User: A histidine set between two prolines marks this site on a bacterial DUF7734 domain-containing protein. How does my antibody Fv meet it?

Target: MNIGKQLEQYTLKNPQEVLLVTIAVDGEEEEISIFKGFSSSLTRSTPYDPDIPIIPETARVIKIDRLASPYHPLNPRYIQENLTLEEMQSLLIN

Starting Fv: VH: EVQLVQSGAEVKKPGESLKISCKGSGYEFTYHWSGWVRQMPGKGLEWMGDIDNRFSETYYSEKFKVQVTISADKSISTAYLQWSSLKASDTAMYYCARYGRPSKKLSIYWGQGTLVTVSS VL: DIVMTQTPLSLSVTPGQPASISCRSSQSSDDDDGDPVLHWYLQKPGQSPQLLIYEKSNLAEGVPDRFSGSGSGTDFTLKISRVEAEDVGVYYCMQTFQVPPTFGQGTKVEIK

Structure prediction before any mutation:
């Protein structure tokens, strides 16, 4: 836990925002969209497994982007790009 | 592989209802968007609207907003385009599309199209 | 709605020769980069459209590098450095910076 849970909670409290989270897992980068408390993989083609967290505990957060909801693939609307985990956690506190 | 398979061609009369489908495979349906594009005979492409498959939030071109309904059934990975009362001017090819941005690169896959013919 | 105007509407090209297609938008974007979000599609005969270029100049996956896109403001260009037989079809530009997304009317490319 529980960076994935913290970020989900952020989007529950801020339903006007979507987070794009770039993570490293097992030497590979993945992109995760977090919106209204739900995380979704943008890069995996395999079906969701409810027994496995979308952001696993072994994941390293590379960067976080904040976007205006909705994350529409034809016209993403960035609020703030390339936040470090530290910078994002500062927003979670405030 | 990502594939979108649309329902077969339709021949209808004005005033009839119709619901055409687009089944996605090779990707997680609820992580993506489904869009619909019209191509009238001999004409270009028109964006009709799309749906966020996870949350069922829909966005329409104003031209199509009251003429069609876009929906999705995530249990069978299928998006729909529906008319309650067809007009002859609805005669067209209808394409579905899946939108995504893996690694921020726009990626769009298209269905094969569904020809709808509406004639009296 | 933003009107996208393509020129020419039809091209007949000798194989191996370059081709150029223009797309003009009726309005500019107000975004921070100053350019509309603009994409190019190819619809080959009897096929669905396929994305060629996204966001003005980025090649879609699997698209050969003889295709390129450029432009600024309201004027955008798709270039094919050497037209091949497989490039036959109708090319569309599409803007997505303003709702609704809109396409140009299409440019038919044929081999002479």
């Amino acid at each position: 836990m529980n960076i994935g849970k913290q970020l989900e909670q952020y989007t529950l409290k801020n339903p006007q925002e979507v987070l794009l989270v770039t993570i490293a897992v097992d030497g590979e980068e993945e992109e995760i969209s977090i919106f209204k408390g739900f995380s979704s993989s943008l890069t995996r083609s395999t079906p969701y497994d409810p027994d496995i967290p979308i952001i696993p505990e072994t994941a390293r957060v590379i960067k976080i982007d904040r976007l205006a909801s909705p994350y529409h693939p034809l016209n993403p609307r960035y609020i703030q790009e390339n936040l470090t985990l530290e910078e994002m956690q500062s927003l979670l506190i405030n | 592989e990502v594939q979108l398979v649309q329902s077969g061609a339709e021949v209808k009369k004005p005033g009839e209802s119709l619901k055409i489908s687009c089944k996605g495979s090779g990707y997680e349906f609820t992580y993506h968007w489904s869009g619909w594009v019209r191509q009238m005979p001999g004409k270009g492409l028109e964006w009709m609207g799309d749906i966020d498959n996870r949350f069922s939030e829909t966005y329409y071109s104003e031209k199509f907003k009251v003429q069609v309904t876009i929906s999705a059934d995530k249990s069978i990975s299928t998006a729909y385009l529906q008319w309650s009362s067809l007009k002859a001017s609805d005669t067209a090819m209808y394409y579905c599309a899946r939108y995504g941005r893996p690694s921020k690169k726009l990626s769009i896959y298209w269905g094969q199209g569904t020809l709808v013919t509406v004639s009296s | 709605d933003i009107v996208m105007t393509q020129t020419p509407l039809s091209l007949s090209v000798t194989p191996g020769q370059p081709a150029s297609i223009s797309c003009r938008s009726s309005q500019s974007s107000d975004d921070d980069d100053g350019d509309p979000v603009l994409h190019w599609y190819l619809q080959k005969p009897g096929q669905s459209p396929q994305l060629l270029i996204y966001e003005k100049s980025n090649l879609a996956e699997g698209v050969p590098d003889r295709f390129s896109g450029s432009g600024s403001g309201t004027d955008f260009t798709l270039k094919i450095s050497r037209v091949e037989a497989e490039d036959v079809g109708v090319y569309y530009c599409m803007q997505t910076f303003q709702v609704p997304p809109t396409f140009g009317q299409g440019t038919k490319v044929e081999i002479k």

Model: Target His72 hydrogen-bonds to heavy-chain (HC) Asp50 and lies against HC Trp33 and Tyr99, while the light chain (LC) meets target Leu74 and Asn75. Numbering is sequential along each chain. All structures and binding effects here are computed, with no experimental test.

User: With that as the parent, what does HC Y31N/R101Q do?

Model: HC Tyr31 touches target Ser40, Ser41 and Tyr48; HC Arg101 touches target Tyr71, Pro73 and Pro76. The mutant ranks lower, so the parent stays. Asparagine hydrogen-bonds to both serines and glutamine keeps the prolines, but neither reaches its target tyrosine, which may be the cost.

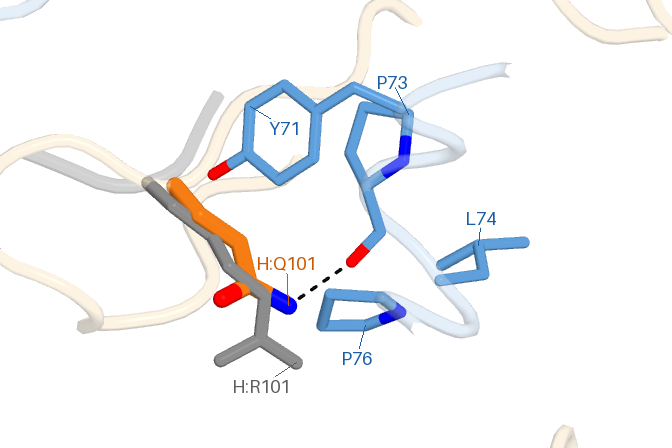
HC R101Q beside target Tyr71, Pro73 and Pro76, with the old side chain gray, the new one orange and target residues blue. Only one of the repeated predictions is pictured each time, with dashes for its possible hydrogen bonds; the text goes by what most predictions agree on, which may be fewer bonds.

User: And HC K104W with LC M94V?

Model: HC Lys104 forms salt bridges with target Asp65 and Glu81, and LC Met94 rests on target Leu74. This pair is expected to hurt greatly. No reliable pose emerges, so lost charge pairing and a shorter reach toward the leucine are only possible causes.

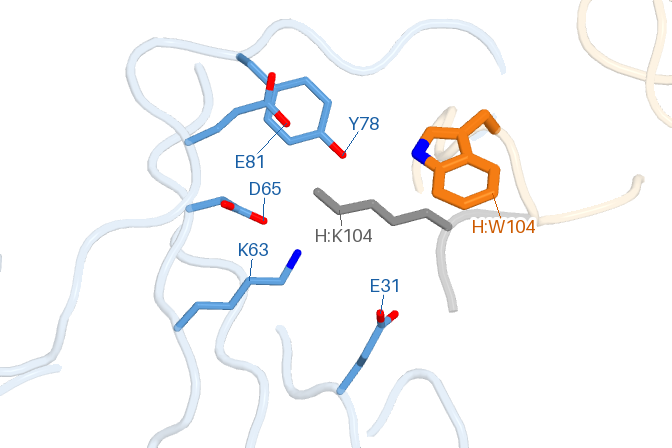
HC K104W, overlaid on the parent's pose, near target Asp65, Tyr78 and Glu81.

User: What about HC W33H/F55I?

Model: HC Trp33 covers target Pro70, His72 and Pro73, while HC Phe55 meets target Phe35 and Phe38. The mutant is a far poorer predicted binder. Its placement is uncertain, but smaller side chains plausibly cover these rings less well.

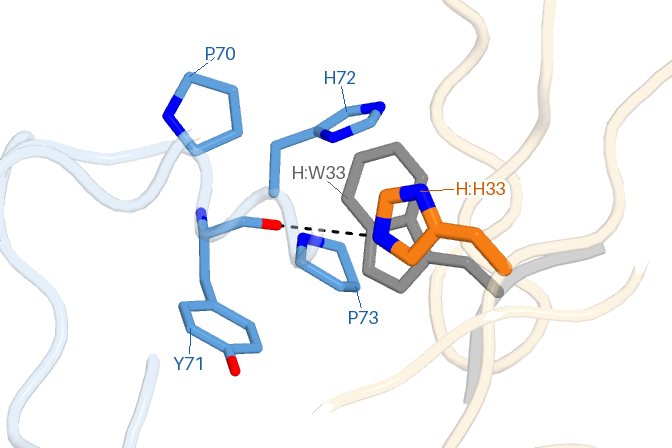
HC W33H with target Pro70 through Pro73.

User: HC W33T/K104I?

Model: Besides packing, HC Trp33 hydrogen-bonds to the backbone of target Tyr71, and HC Lys104 pairs with the target's acids. This one ranks far lower and cannot be placed reliably. Losing the ring, the charge or both could be responsible.

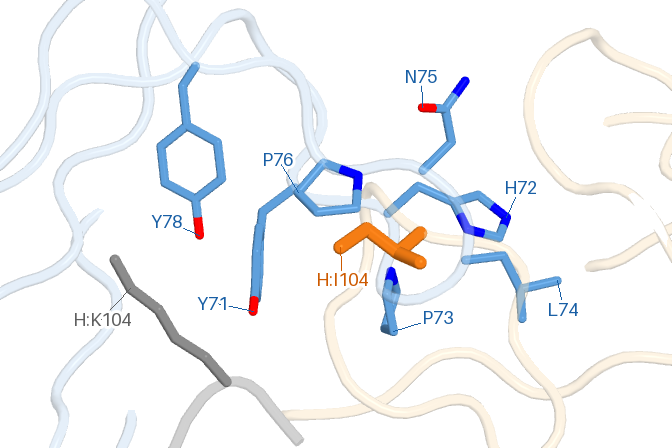
HC K104I, overlaid on the parent's pose, with target Tyr71 through Pro76 and Tyr78.

User: How does HC G26H/W33Y/G100I fare?

Model: HC Gly26 and Gly100 graze target Ser45 and Pro73 respectively, and HC Trp33 covers the histidine loop. The combination is expected to hurt. HC His26 stays peripheral, HC Ile100 reaches target Leu42, and HC Tyr33 keeps the backbone bond but packs against target Tyr71 instead of Pro70. Losses elsewhere, including the bridge to target Asp65, may contribute.

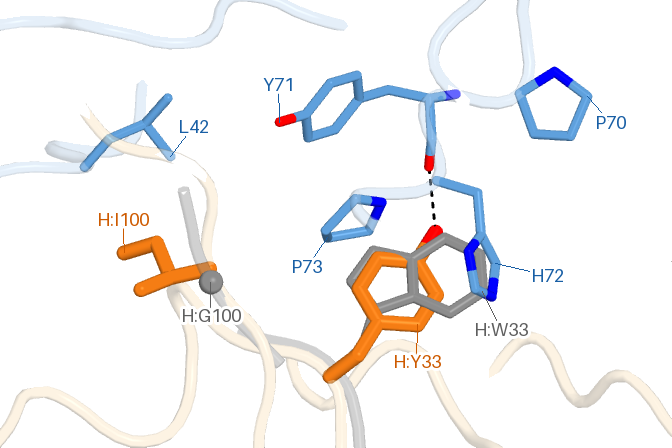
HC W33Y/G100I with target Leu42 and Pro70 through Pro73.

User: And HC E28T/R54K/G100S?

Model: HC Glu28 hydrogen-bonds to target Tyr48's backbone and HC Arg54 to target Ser40, while HC Gly100 skims target Pro73. The ranking is about unchanged, and the starting design remains the parent. Threonine bonds to target Thr46's backbone, lysine leans on target Phe38, and serine adds little, suggesting an even trade.

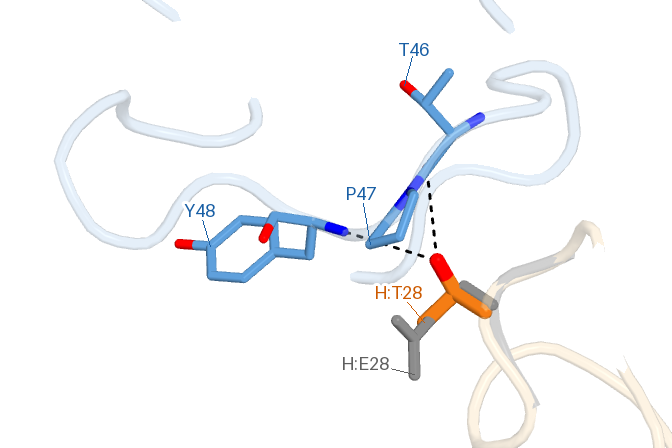
HC E28T with target Thr46, Pro47 and Tyr48.

User: What of HC E57D/P102V with LC D33N?

Model: HC Glu57 pairs with target Lys36, HC Pro102 brushes target Glu31, Leu42 and Thr43, and LC Asp33 has no steady partner. The mutant ranks higher and becomes the parent. Aspartate keeps the salt bridge, valine settles against target Thr43, and asparagine grazes target Arg77 and Tyr78. HC Ser103 also gains a hydrogen bond to target Glu31. These gains may outweigh losses that include the bridge to target Asp65.

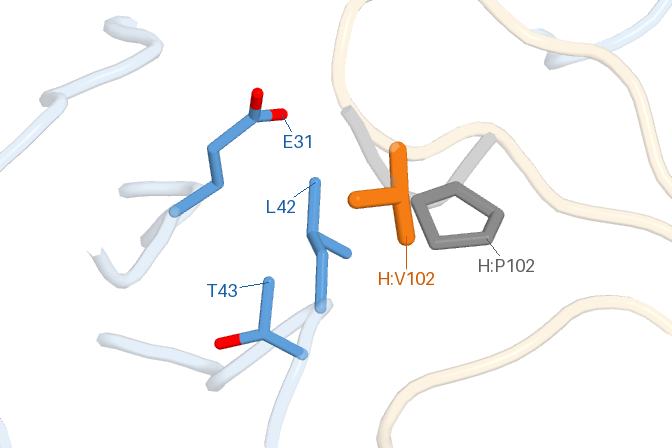
HC P102V with target Glu31, Leu42 and Thr43.

User: What does HC R54K/R101K do?

Model: HC Arg54 here touches target Phe38, Ser39 and Ser40; HC Arg101 bonds to target Pro73's backbone and lies along Pro73 and Pro76. The result is a poorer predicted binder. The lysines lose the bonds to target Ser39 and Pro73, and the Pro76 contact. Since HC R54K appeared in a neutral mutant, suspicion falls more on R101K.

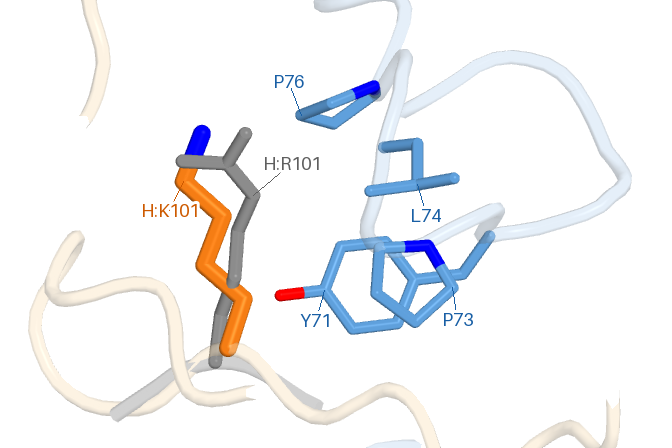
HC R101K with target Tyr71, Pro73 and Pro76.

User: HC R54S/F55P?

Model: Both original residues rest on target Phe38, with HC Phe55 also against target Phe35 and Lys36. The mutant ranks far lower. There is no trustworthy pose, though the pair probably uncovers this aromatic patch, and proline may distort the binder's loop.

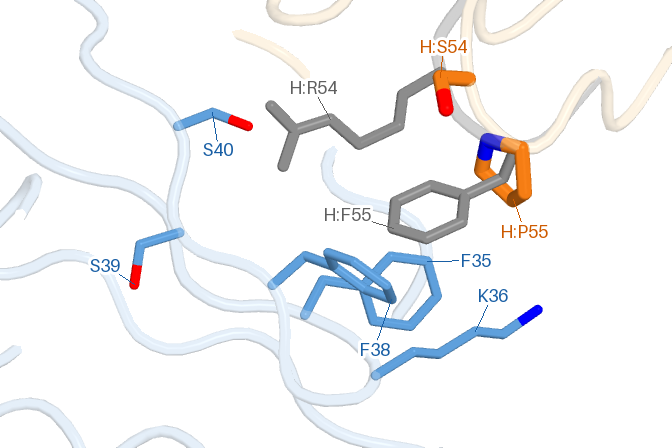
HC R54S/F55P, overlaid on the parent's pose, near target Phe35, Phe38 and Ser40.

User: How about HC Y99D with LC T96Y?

Model: HC Tyr99 spans target His72, Pro73 and Leu74, and LC Thr96 hydrogen-bonds to target Leu74 and Asn75. These mutations are expected to hurt badly. With the pose unresolved, a buried charge or crowding by the new tyrosine is only a guess.

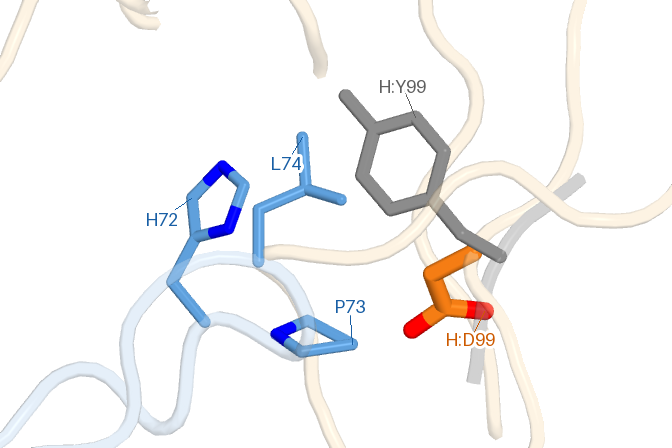
HC Y99D, overlaid on the parent's pose, near target His72, Pro73 and Leu74.

User: And HC D57Y/Y99I?

Model: HC Asp57 bridges to target Lys36, and HC Tyr99 lines the histidine loop. Predicted binding holds about level, so the parent stays. The new tyrosine bonds to target Lys36 and touches Phe35, while isoleucine keeps target Pro73 and Leu74 but loses His72. Nonpolar packing may suffice at HC position 99, unless the other mutation masks a cost.

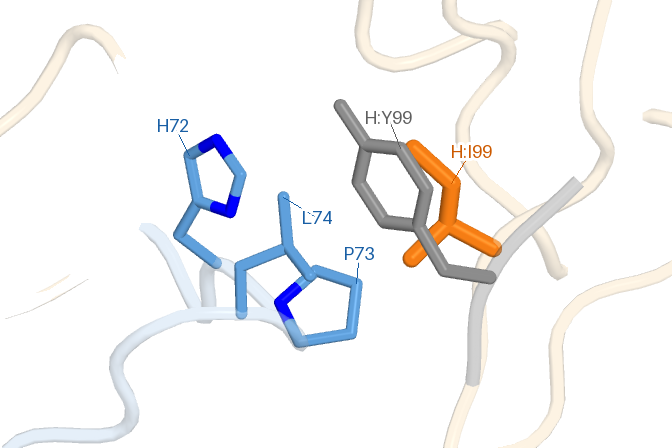
HC Y99I with target His72, Pro73 and Leu74.

User: What about HC E28L/D50N?

Model: HC Glu28 touches target Pro47 and Tyr48, and HC Asp50 bonds to target His72. This is a much poorer predicted binder, with no dependable pose. Because threonine seemed tolerated at HC position 28, removing the charge beside the histidine is the likelier cause, though it is not isolated.

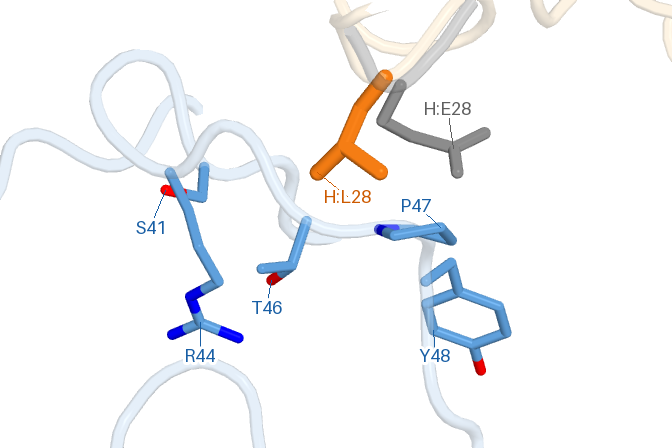
HC E28L, overlaid on the parent's pose, near target Thr46, Pro47 and Tyr48.

User: How does HC Y31N/S103L compare?

Model: HC Tyr31 sits against target Ser40, Ser41 and Tyr48, and HC Ser103 bonds to target Glu31 through side chain and backbone. The pair is expected to help and is carried forward. Asparagine bonds to target Ser41's backbone and touches Leu42. Leucine keeps the backbone bond and packs against target Glu31, and the bridge to target Asp65 returns. HC Y31N also appeared in a lower-ranked mutant, so its companions probably matter.

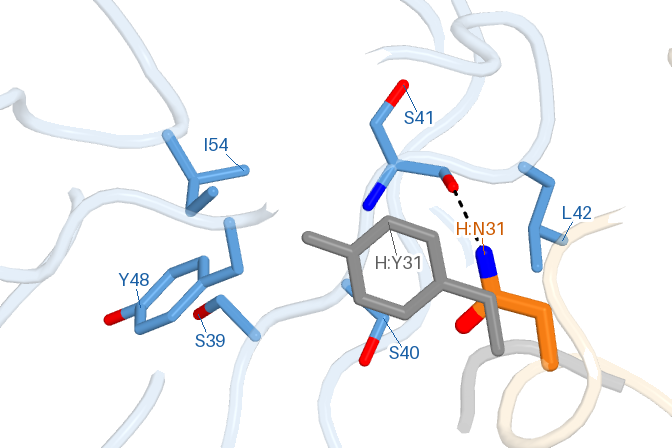
HC Y31N with target Ser40, Ser41, Leu42 and Tyr48.

User: And LC F97Y/P101F?

Model: LC Phe97 only brushes target Asn75, and LC Pro101 makes no lasting contact. The mutant is a better predicted binder and becomes the parent. LC Tyr97 bonds through its backbone to target Asn75, and LC Phe101 meets target His72 and Leu74, plausibly filling space that proline left open.

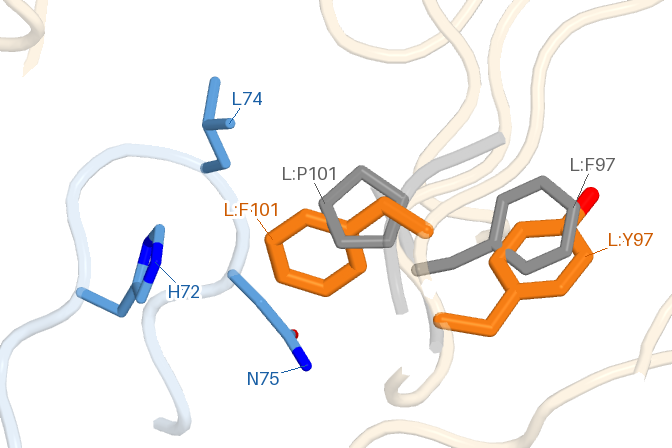
LC F97Y/P101F with target His72, Leu74 and Asn75.

User: What does HC R54K/R101K do in this parent?

Model: HC Arg54 contacts target Phe38 and Ser40; HC Arg101 contacts target Tyr71, Pro73 and Pro76. The mutant ranks far lower and is dropped. The pose shifts, HC Lys54 keeps only the serine bond, and HC Lys101 hardly reaches the target. Charge alone apparently cannot replace arginine's flat, hydrogen-bonding tip.

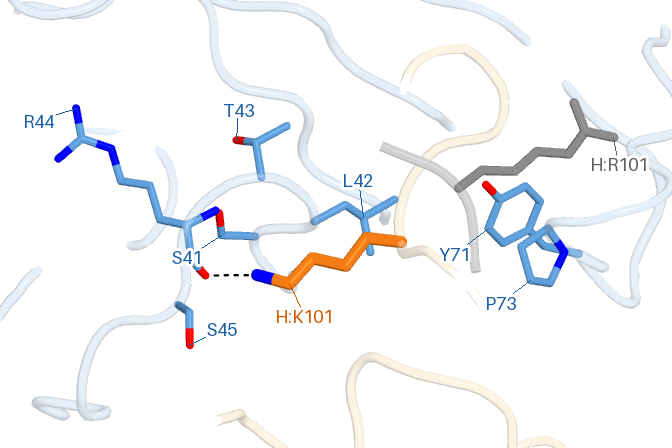
HC R101K with target Leu42, Tyr71 and Pro73.

User: Which design is best overall?

Model: The one carrying HC Y31N/E57D/P102V/S103L and LC D33N/F97Y/P101F. It ranks far higher than the start, with a confidently predicted interface.

Final Fv: VH: EVQLVQSGAEVKKPGESLKISCKGSGYEFTNHWSGWVRQMPGKGLEWMGDIDNRFSDTYYSEKFKVQVTISADKSISTAYLQWSSLKASDTAMYYCARYGRVLKKLSIYWGQGTLVTVSS VL: DIVMTQTPLSLSVTPGQPASISCRSSQSSDDDNGDPVLHWYLQKPGQSPQLLIYEKSNLAEGVPDRFSGSGSGTDFTLKISRVEAEDVGVYYCMQTYQVPFTFGQGTKVEIK

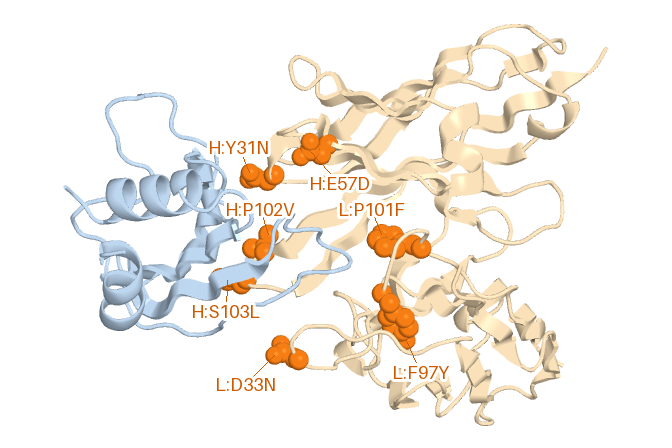
The final complex, with the target pale blue, the binder pale orange and side chains that differ from the start as orange spheres.

User: So what does this target want?

Model: The predictions favor enclosing the target loop from Pro70 to Pro76: a broad ring at HC Trp33, an acid at HC Asp50, arginine at HC position 101, and nonpolar packing from HC Tyr99, HC Leu106 and LC Phe101, with hydrogen bonds from LC Thr96 and the LC Tyr97 backbone. Around it, they favor aromatic HC Phe55 against target Phe35 and Phe38, positive HC Lys104 by target Asp65 and Glu81, and aliphatic residues at HC positions 102 and 103. HC position 57 appears more permissive.

They disfavor shrinking HC Trp33 or Phe55, neutralizing HC Asp50 or Lys104, replacing HC Arg101, or putting an acid at HC position 99. Every mutation came with others, so these individual roles remain inferences.